Editing a nanobody against the ribonuclease VapC

The surface that the nanobody covered on VapC, a ribonuclease from Glycomyces, was built mostly from helices, with a few loop residues alongside. It combined hydrophobic side chains with a helical stretch bearing both positive and negative charges. All structures and binding effects here were computed rather than measured, and they could be mistaken.

The target, possibly one domain of the full protein: MIVLDTNVISEISNPNGNERVYTWFGYLSKRKTAVTAVTVGEAWEGIVRLDEGARRKRLTDDFEGMLQEFFSGRVLPYDHAAAQHYAIISVKRSAAGLPIDKPDAQIAAICAARGFTLATRNIKDFIGTGIELINPWE

The starting binder: QVQLVESGGGLVQPGGRLRLSCAASGFTGYIYSMQWYRQSPGTERELVAAIRISDGTTDYGDSVKGRFTISRDNAKTTVYLEMNSLKPEDTATYYCSALVLFAEYWGRGTQVTVSS

Backbone model:
């Protein structure tokens, strides 16, 4: 199972996106990909910031439908096991003088709790977290 | 990697008809929905019509219900807007958009002018 970071999802959908990332993603089975609730929460935040109206209602309904169609059962929660891993990761990075910001630490913790690989552009942000990393830009 | 190109705009008389097209190209396998929006100078963009690509479910703005029809050609990832009984208040730039994974993408727009 490969967990897609926000920057990977954005790149795949970008009209001017990197061809290597696009090709890499095209070889993946949809069933072998996942997203975290942290990333999904960031997307919901963008929708909730829109003014009340038909566009916001439509995006709300469509985003729910998209998650069900493309990520059914593969939106990974920030649960109790992830919370334990978050604490370990956060303390370890802070002790090394390389503090990790909270959303990234939560994403890493979700991956660590499940033994899943994270796909990200920002390998440096996740070094020392103990999770397996792939950079699709390489 | 997703590009949206609108076409079919122009000048038409009140009561007339137009058909708009929006062609999606690039990485289209994750397009969930496509929409038409319109905007007149000094106003916000308003939803005209939307279609879910997987099952063809449609939705329409109140001001165009019964006059406009959205449809799709999924083999080419093209959506159409059939515009009937056009009124001067339908004058606007019409924008195509697509929901692709977590992002909404926009075309450059096509002008529709309804004038006698």
């Amino acid at each position: 199972m490969i967990v897609l970071d926000t920057n990977v999802i954005s790149e795949i959908s970008n009209p001017n996106g990197n061809e290597r990332v696009y090709t890499w993603f095209g070889y993946l089975s949809k069933r072998k990909t996942a997203v975290t609730a942290v990333t999904v929460g960031e997307a919901w935040e963008g929708i909730v910031r829109l003014d009340e109206g038909a566009r916001r209602k439509r995006l709300t309904d469509d985003f729910e439908g998209m998650l069900q169609e493309f990520f059914s059962g593969r939106v990974l929660p920030y649960d109790h096991a992830a919370a334990q891993h978050y604490a370990i990761i956060s303390v370890k990075r802070s002790a090394a003088g390389l503090p990790i910001d909270k959303p990234d630490a939560q994403i890493a913790a979700i991956c660590a709790a499940r033994g899943f690989t994270l796909a990200t552009r920002n390998i440096k942000d996740f070094i020392g977290t103990g999770i397996e990393l792939i950079n699709p830009w390489e | 990697q997703v590009q949206l190109v609108e076409s079919g705009g122009g000048l038409v008389q009140p009561g007339g008809r137009l058909r708009l097209s929006c062609a999606a190209s690039g990485f289209t396998g994750y397009i969930y929905s496509m929409q038409w929006y319109r905007q007149s100078p000094g106003t916000e963009r308003e939803l005209v019509a939307a279609i879910r690509i997987s099952d063809g479910t449609t939705d329409y703005g109140d001001s165009v219900k019964g006059r406009f029809t959205i449809s799709r050609d999924n083999a080419k990832t093209t959506v159409y807007l059939e515009m009937n009984s056009l009124k001067p208040e339908d004058t606007a730039t019409y924008y195509c958009s697509a929901l692709v994974l977590f992002a909404e993408y926009w075309g450059r727009g096509t002008q529709v002018t309804v004038s006698s």

Residues are numbered sequentially along each chain, not by an antibody scheme.

Round 1. The edit F102M changed a CDR3 residue that sat in a largely hydrophobic target pocket lined by Ile9, Val35, Thr39, Val40, Ala43, Phe63, Met66 and Leu67. Computationally, the binder carrying it bound comparably to the starting design, which was kept. Methionine reached only Ile9, Val35, Ala43 and Phe63, while the binder's Gln1 gained a backbone hydrogen bond to target Tyr22. A flexible, nonpolar side chain apparently could stand in for the ring.

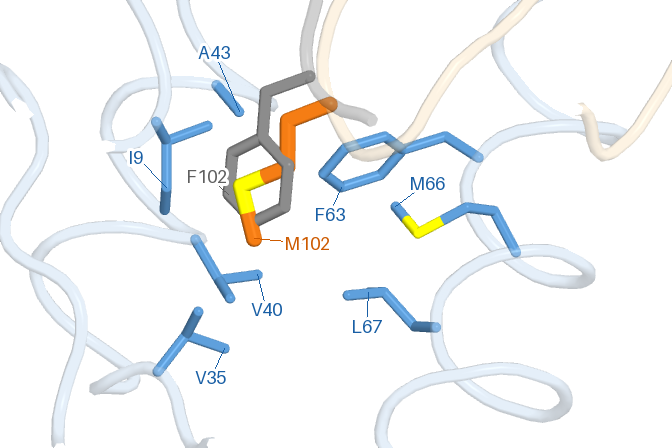
F102M near target Ile9, Val35, Ala43 and Phe63, with the old side chain in gray, the new one in orange and target residues in blue. Each close-up shows one of several predicted models, with close polar atoms joined by dashes; the discussion ignores those that don't recur across predictions.

Round 2. S54G removed a CDR2 hydroxyl that had hydrogen-bonded to target Glu69. As a result, predicted affinity was neither gained nor lost, and serine stayed. Glycine made no lasting contact with the target, so the bond was probably worth little, as is common when water can replace a partner.

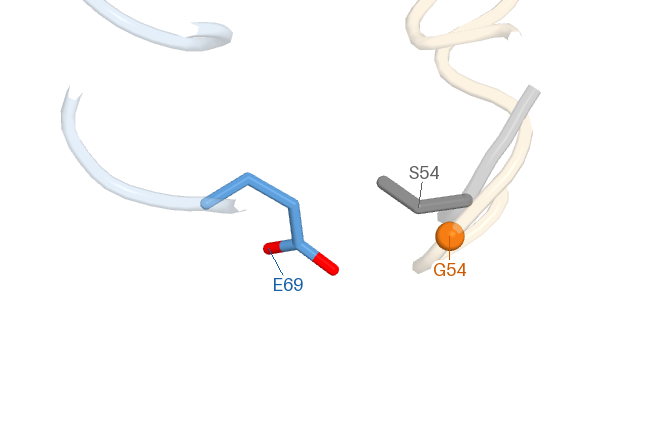
S54G beside target Glu69.

Round 3. F102R put arginine in place of the CDR3 ring that lay among target Ile9, Ala43, Phe63 and their neighbors. Set against the best design so far, the variant's predicted binding was far inferior, and it was dropped. The complex could not be modelled reliably. A likely reason was the cost of stripping water from a charged group to bury it among nonpolar side chains.

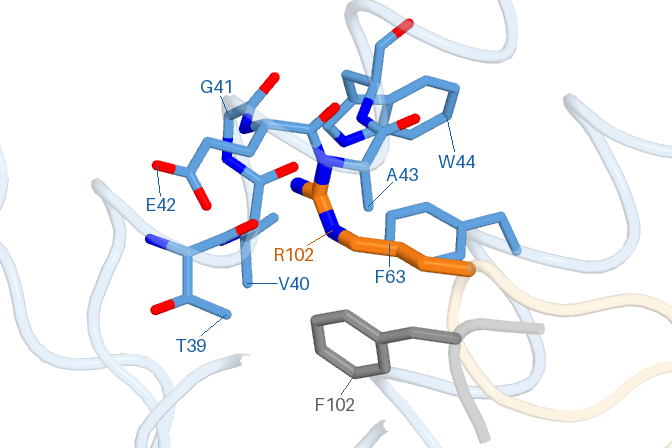
F102R laid onto the earlier design's pose, near target Thr39, Val40, Ala43, Trp44 and Phe63.

Round 4. E104R reversed the charge of a CDR3 glutamate that formed salt bridges with target Arg55 and Arg58 and rested against Leu59. With this edit, the target was predicted to find the binder a looser partner, so glutamate was retained. No dependable binding arrangement emerged. The edit presumably forfeited the salt bridges and brought a positive charge toward a patch that was already positive.

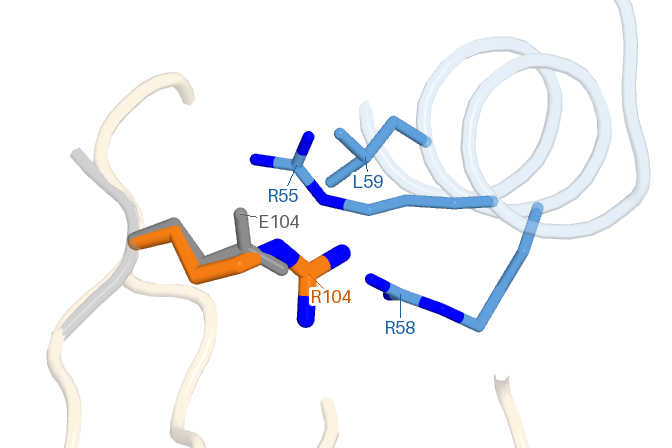
E104R laid onto the earlier design's pose, beside target Arg55, Arg58 and Leu59.

Round 5. E104F replaced the same glutamate, the partner of target Arg55 and Arg58, with an uncharged ring. Swapped into the best design so far, it severely impaired predicted binding and was discarded. The binder's placement was again uncertain. Since a neutral residue fared even worse than arginine, repulsion could not be the whole story, and the lost negative charge was the likeliest shared cause.

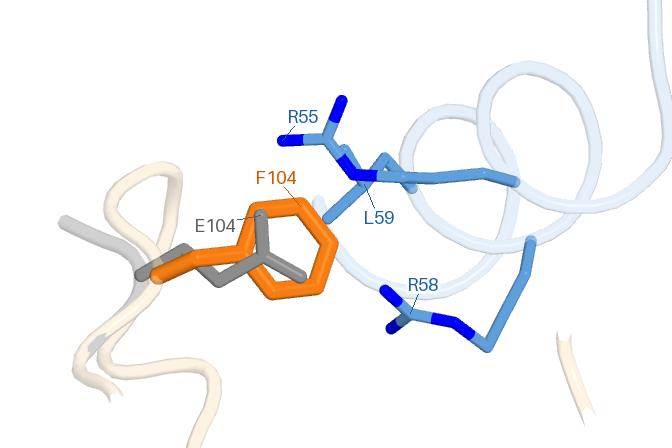
E104F laid onto the earlier design's pose, beside target Arg55, Arg58 and Leu59.

Round 6. Y32T shortened a CDR1 residue whose ring lay along a target helix, against Asp62, Gly65, Met66 and Glu69. Computationally, this binder bound far less favorably than the best design so far and was set aside. Its modelled position was too uncertain to give contacts. Glycine leaves an opening on a helix surface that a flat ring can cover, and threonine was probably too short to do so.

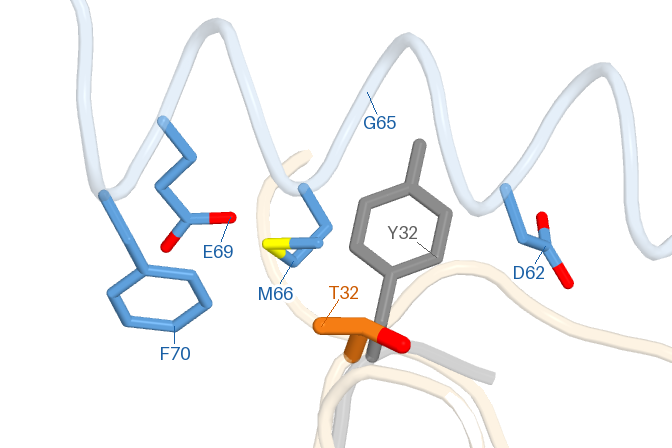
Y32T near target Asp62, Gly65, Met66, Glu69 and Phe70.

Round 7. A50Y enlarged a CDR2 alanine that only grazed target Arg58. Predicted affinity rose as a result, and this variant became the best design so far. The tyrosine lay against target Arg58 and Asp62 and hydrogen-bonded to Asp62. It seemed to fill unused space with suitable chemistry, since an aromatic ring can lie along an arginine while its hydroxyl donates a hydrogen bond to a carboxylate.

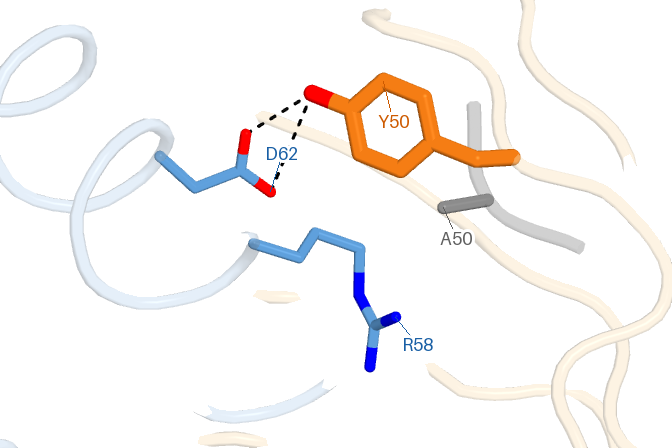
A50Y beside target Arg58 and Asp62.

Round 8. Y32K, made in the design now carrying Tyr50, exchanged the CDR1 ring over target Asp62, Gly65, Met66 and Glu69 for lysine. Its modelled binding proved far inferior to that of the best design so far, and it was not kept. No trustworthy pose was found. Lysine might have paired with the nearby acidic residues, but charge apparently could not substitute for a broad ring.

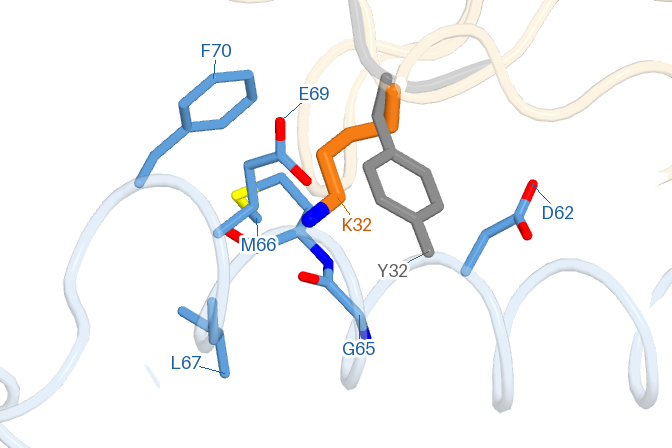
Y32K laid onto the earlier design's pose, near target Asp62, Gly65, Met66 and Glu69.

Round 9. Y32L offered a branched hydrophobic side chain where the binder's tyrosine had met target Gly65, Met66 and the acidic residues flanking them. The target was predicted to find this a much looser partner, and tyrosine remained. The model did not settle on a clear complex. Hydrophobicity alone seemed insufficient, which pointed to the ring's shape and reach, or perhaps its hydroxyl.

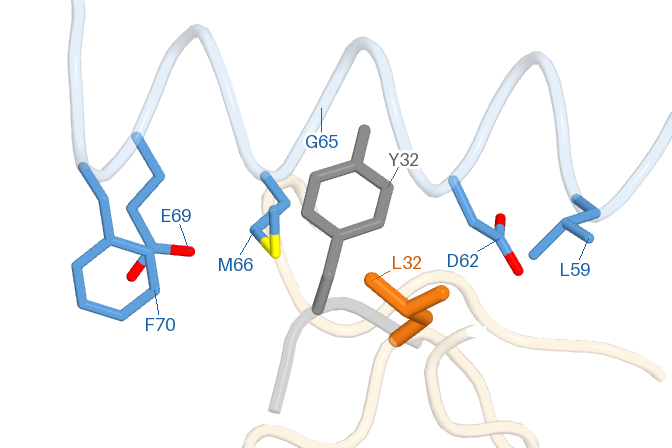
Y32L near target Asp62, Gly65, Met66, Glu69 and Phe70.

Round 10. L99E put a negative charge at a CDR3 position where leucine had leaned against target Asp62. The swap greatly weakened predicted binding and was rejected. There was no reliable structure to inspect, but crowding one carboxylate against another, while giving up a nonpolar contact, was a plausible cause.

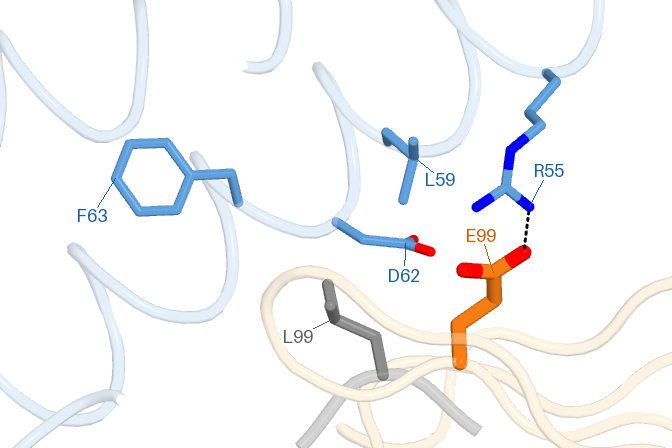
L99E near target Arg55, Leu59, Asp62 and Phe63.

Round 11. F102Y added a hydroxyl to the CDR3 ring, which in the current design touched target Ile9, Ala43, Phe63 and Met66. Computationally, the variant bound much less favorably than the best design so far, so phenylalanine was kept. Tyrosine touched the same residues, and the contacts therefore did not explain the loss. The hydroxyl may have been buried without a partner, consistent with a pocket that accepted methionine but not arginine.

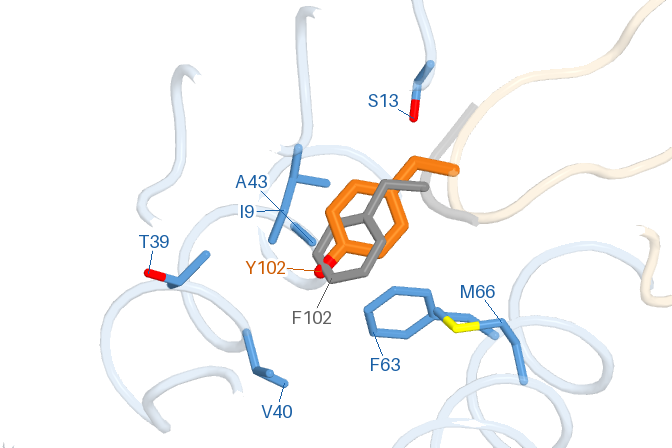
F102Y among target Ile9, Ala43, Phe63 and Met66.

Round 12. Y105Q replaced a CDR3 tyrosine that hydrogen-bonded to the backbone of target Ser13 and touched both Ser13 and Pro15. The edit brought a gain in predicted affinity, and the variant, carrying A50Y/Y105Q, became the best design so far. Glutamine preserved the interactions with Ser13 but not Pro15, while the binder's Phe27 picked up a contact with target Gly26. These small shifts did not clearly account for the gain, though they suggested that the ring was dispensable.

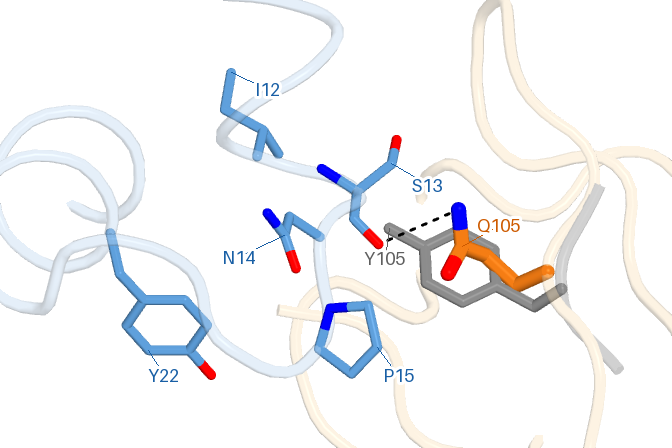
Y105Q near target Ile12, Ser13, Asn14, Pro15 and Tyr22.

Round 13. F27W enlarged a CDR1 ring nestled against target Ile12, Tyr22, Phe25 and Gly26. Its predicted binding was essentially indistinguishable from that of the best design so far, which stayed in place. Tryptophan kept all those contacts except Gly26. Elsewhere, the binder's Gln1 gained a backbone hydrogen bond to target Tyr22, and its Gln105 reached target Pro15. The patch seemed to accommodate either ring without rewarding extra bulk.

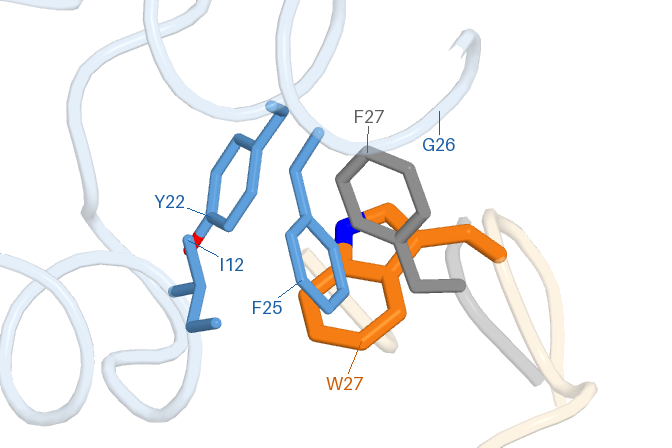
F27W against target Ile12, Tyr22, Phe25 and Gly26.

Round 14. Y32A cut the CDR1 side chain spanning target Asp62, Gly65, Met66 and Glu69 down to a methyl group. The target was expected to hold this binder far more loosely, and the edit was abandoned. Alanine only brushed Asp62 and Met66, and a contact gained between the binder's Leu101 and target Ile12 did not compensate. Together with threonine, lysine and leucine, this suggested that the helix needed the coverage of the tyrosine ring.

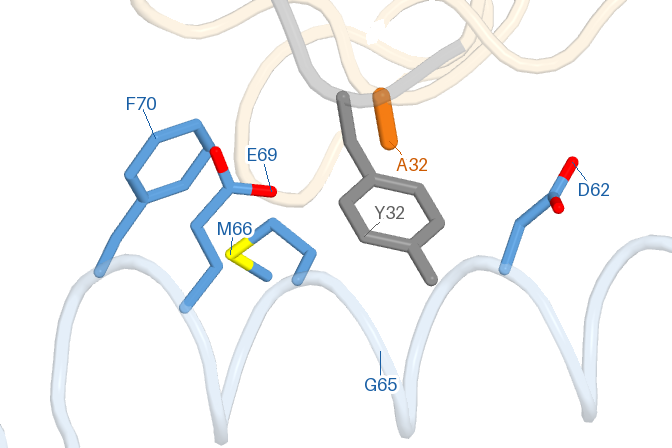
Y32A near target Asp62, Gly65, Met66, Glu69 and Phe70.

Round 15. Y50D substituted aspartate for the CDR2 tyrosine that touched target Arg58 and hydrogen-bonded to Asp62. Swapped into the best design so far, it impaired predicted binding and was not carried forward. Aspartate still touched Arg58, but it lost the hydrogen bond and sat close to the like charge of Asp62. As with L99E, an acid near that target residue appeared to be costly.

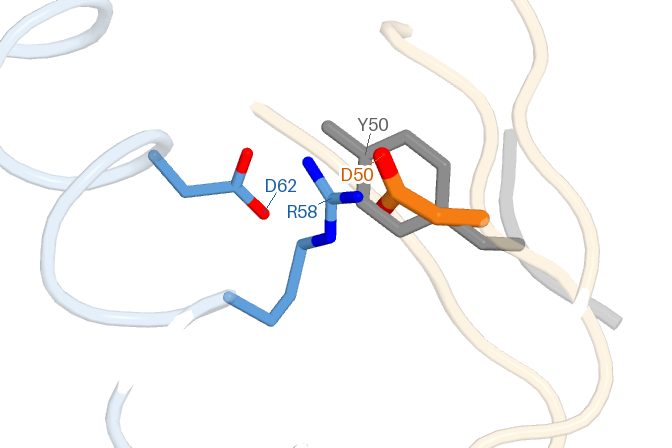
Y50D beside target Arg58 and Asp62.

The best design overall carried A50Y/Y105Q. It was predicted to bind far better than the starting binder, although its modelled interface was only moderately confident.

The final binder: QVQLVESGGGLVQPGGRLRLSCAASGFTGYIYSMQWYRQSPGTERELVAYIRISDGTTDYGDSVKGRFTISRDNAKTTVYLEMNSLKPEDTATYYCSALVLFAEQWGRGTQVTVSS

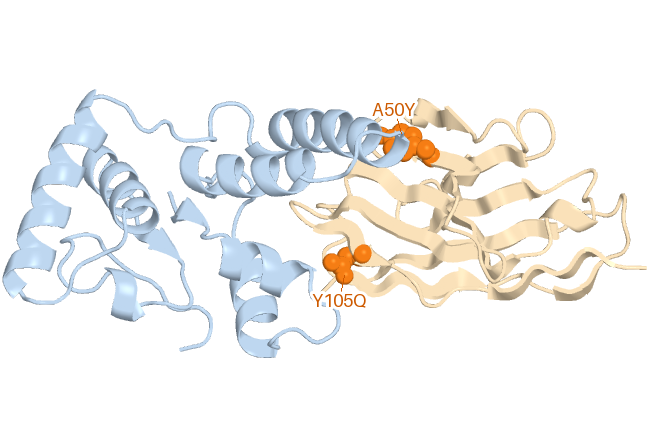
The whole final complex, with the target in pale blue, the binder in pale orange and the side chains that differ from the start as orange spheres.

Taken together, the predictions favored a binder anchored at positions 32, 102 and 104. Position 32 needed its tyrosine across target Gly65 and Met66, though other aromatics went untested. Position 102 called for a nonpolar side chain, phenylalanine or methionine, in the pocket around target Ile9, Ala43 and Phe63. Position 104 favored glutamate, which in the final model paired with target Arg55.

Around those anchors, the predictions preferred tyrosine at binder position 50, against target Arg58 and Asp62, and glutamine over tyrosine at 105, beside target Ser13. Position 27 accepted phenylalanine or tryptophan, and 54 accepted serine or glycine. The changes to avoid were a charge or hydroxyl at 102, loss of the ring at 32, loss of the acid at 104, and an acid at 50 or 99, next to the target's Asp62.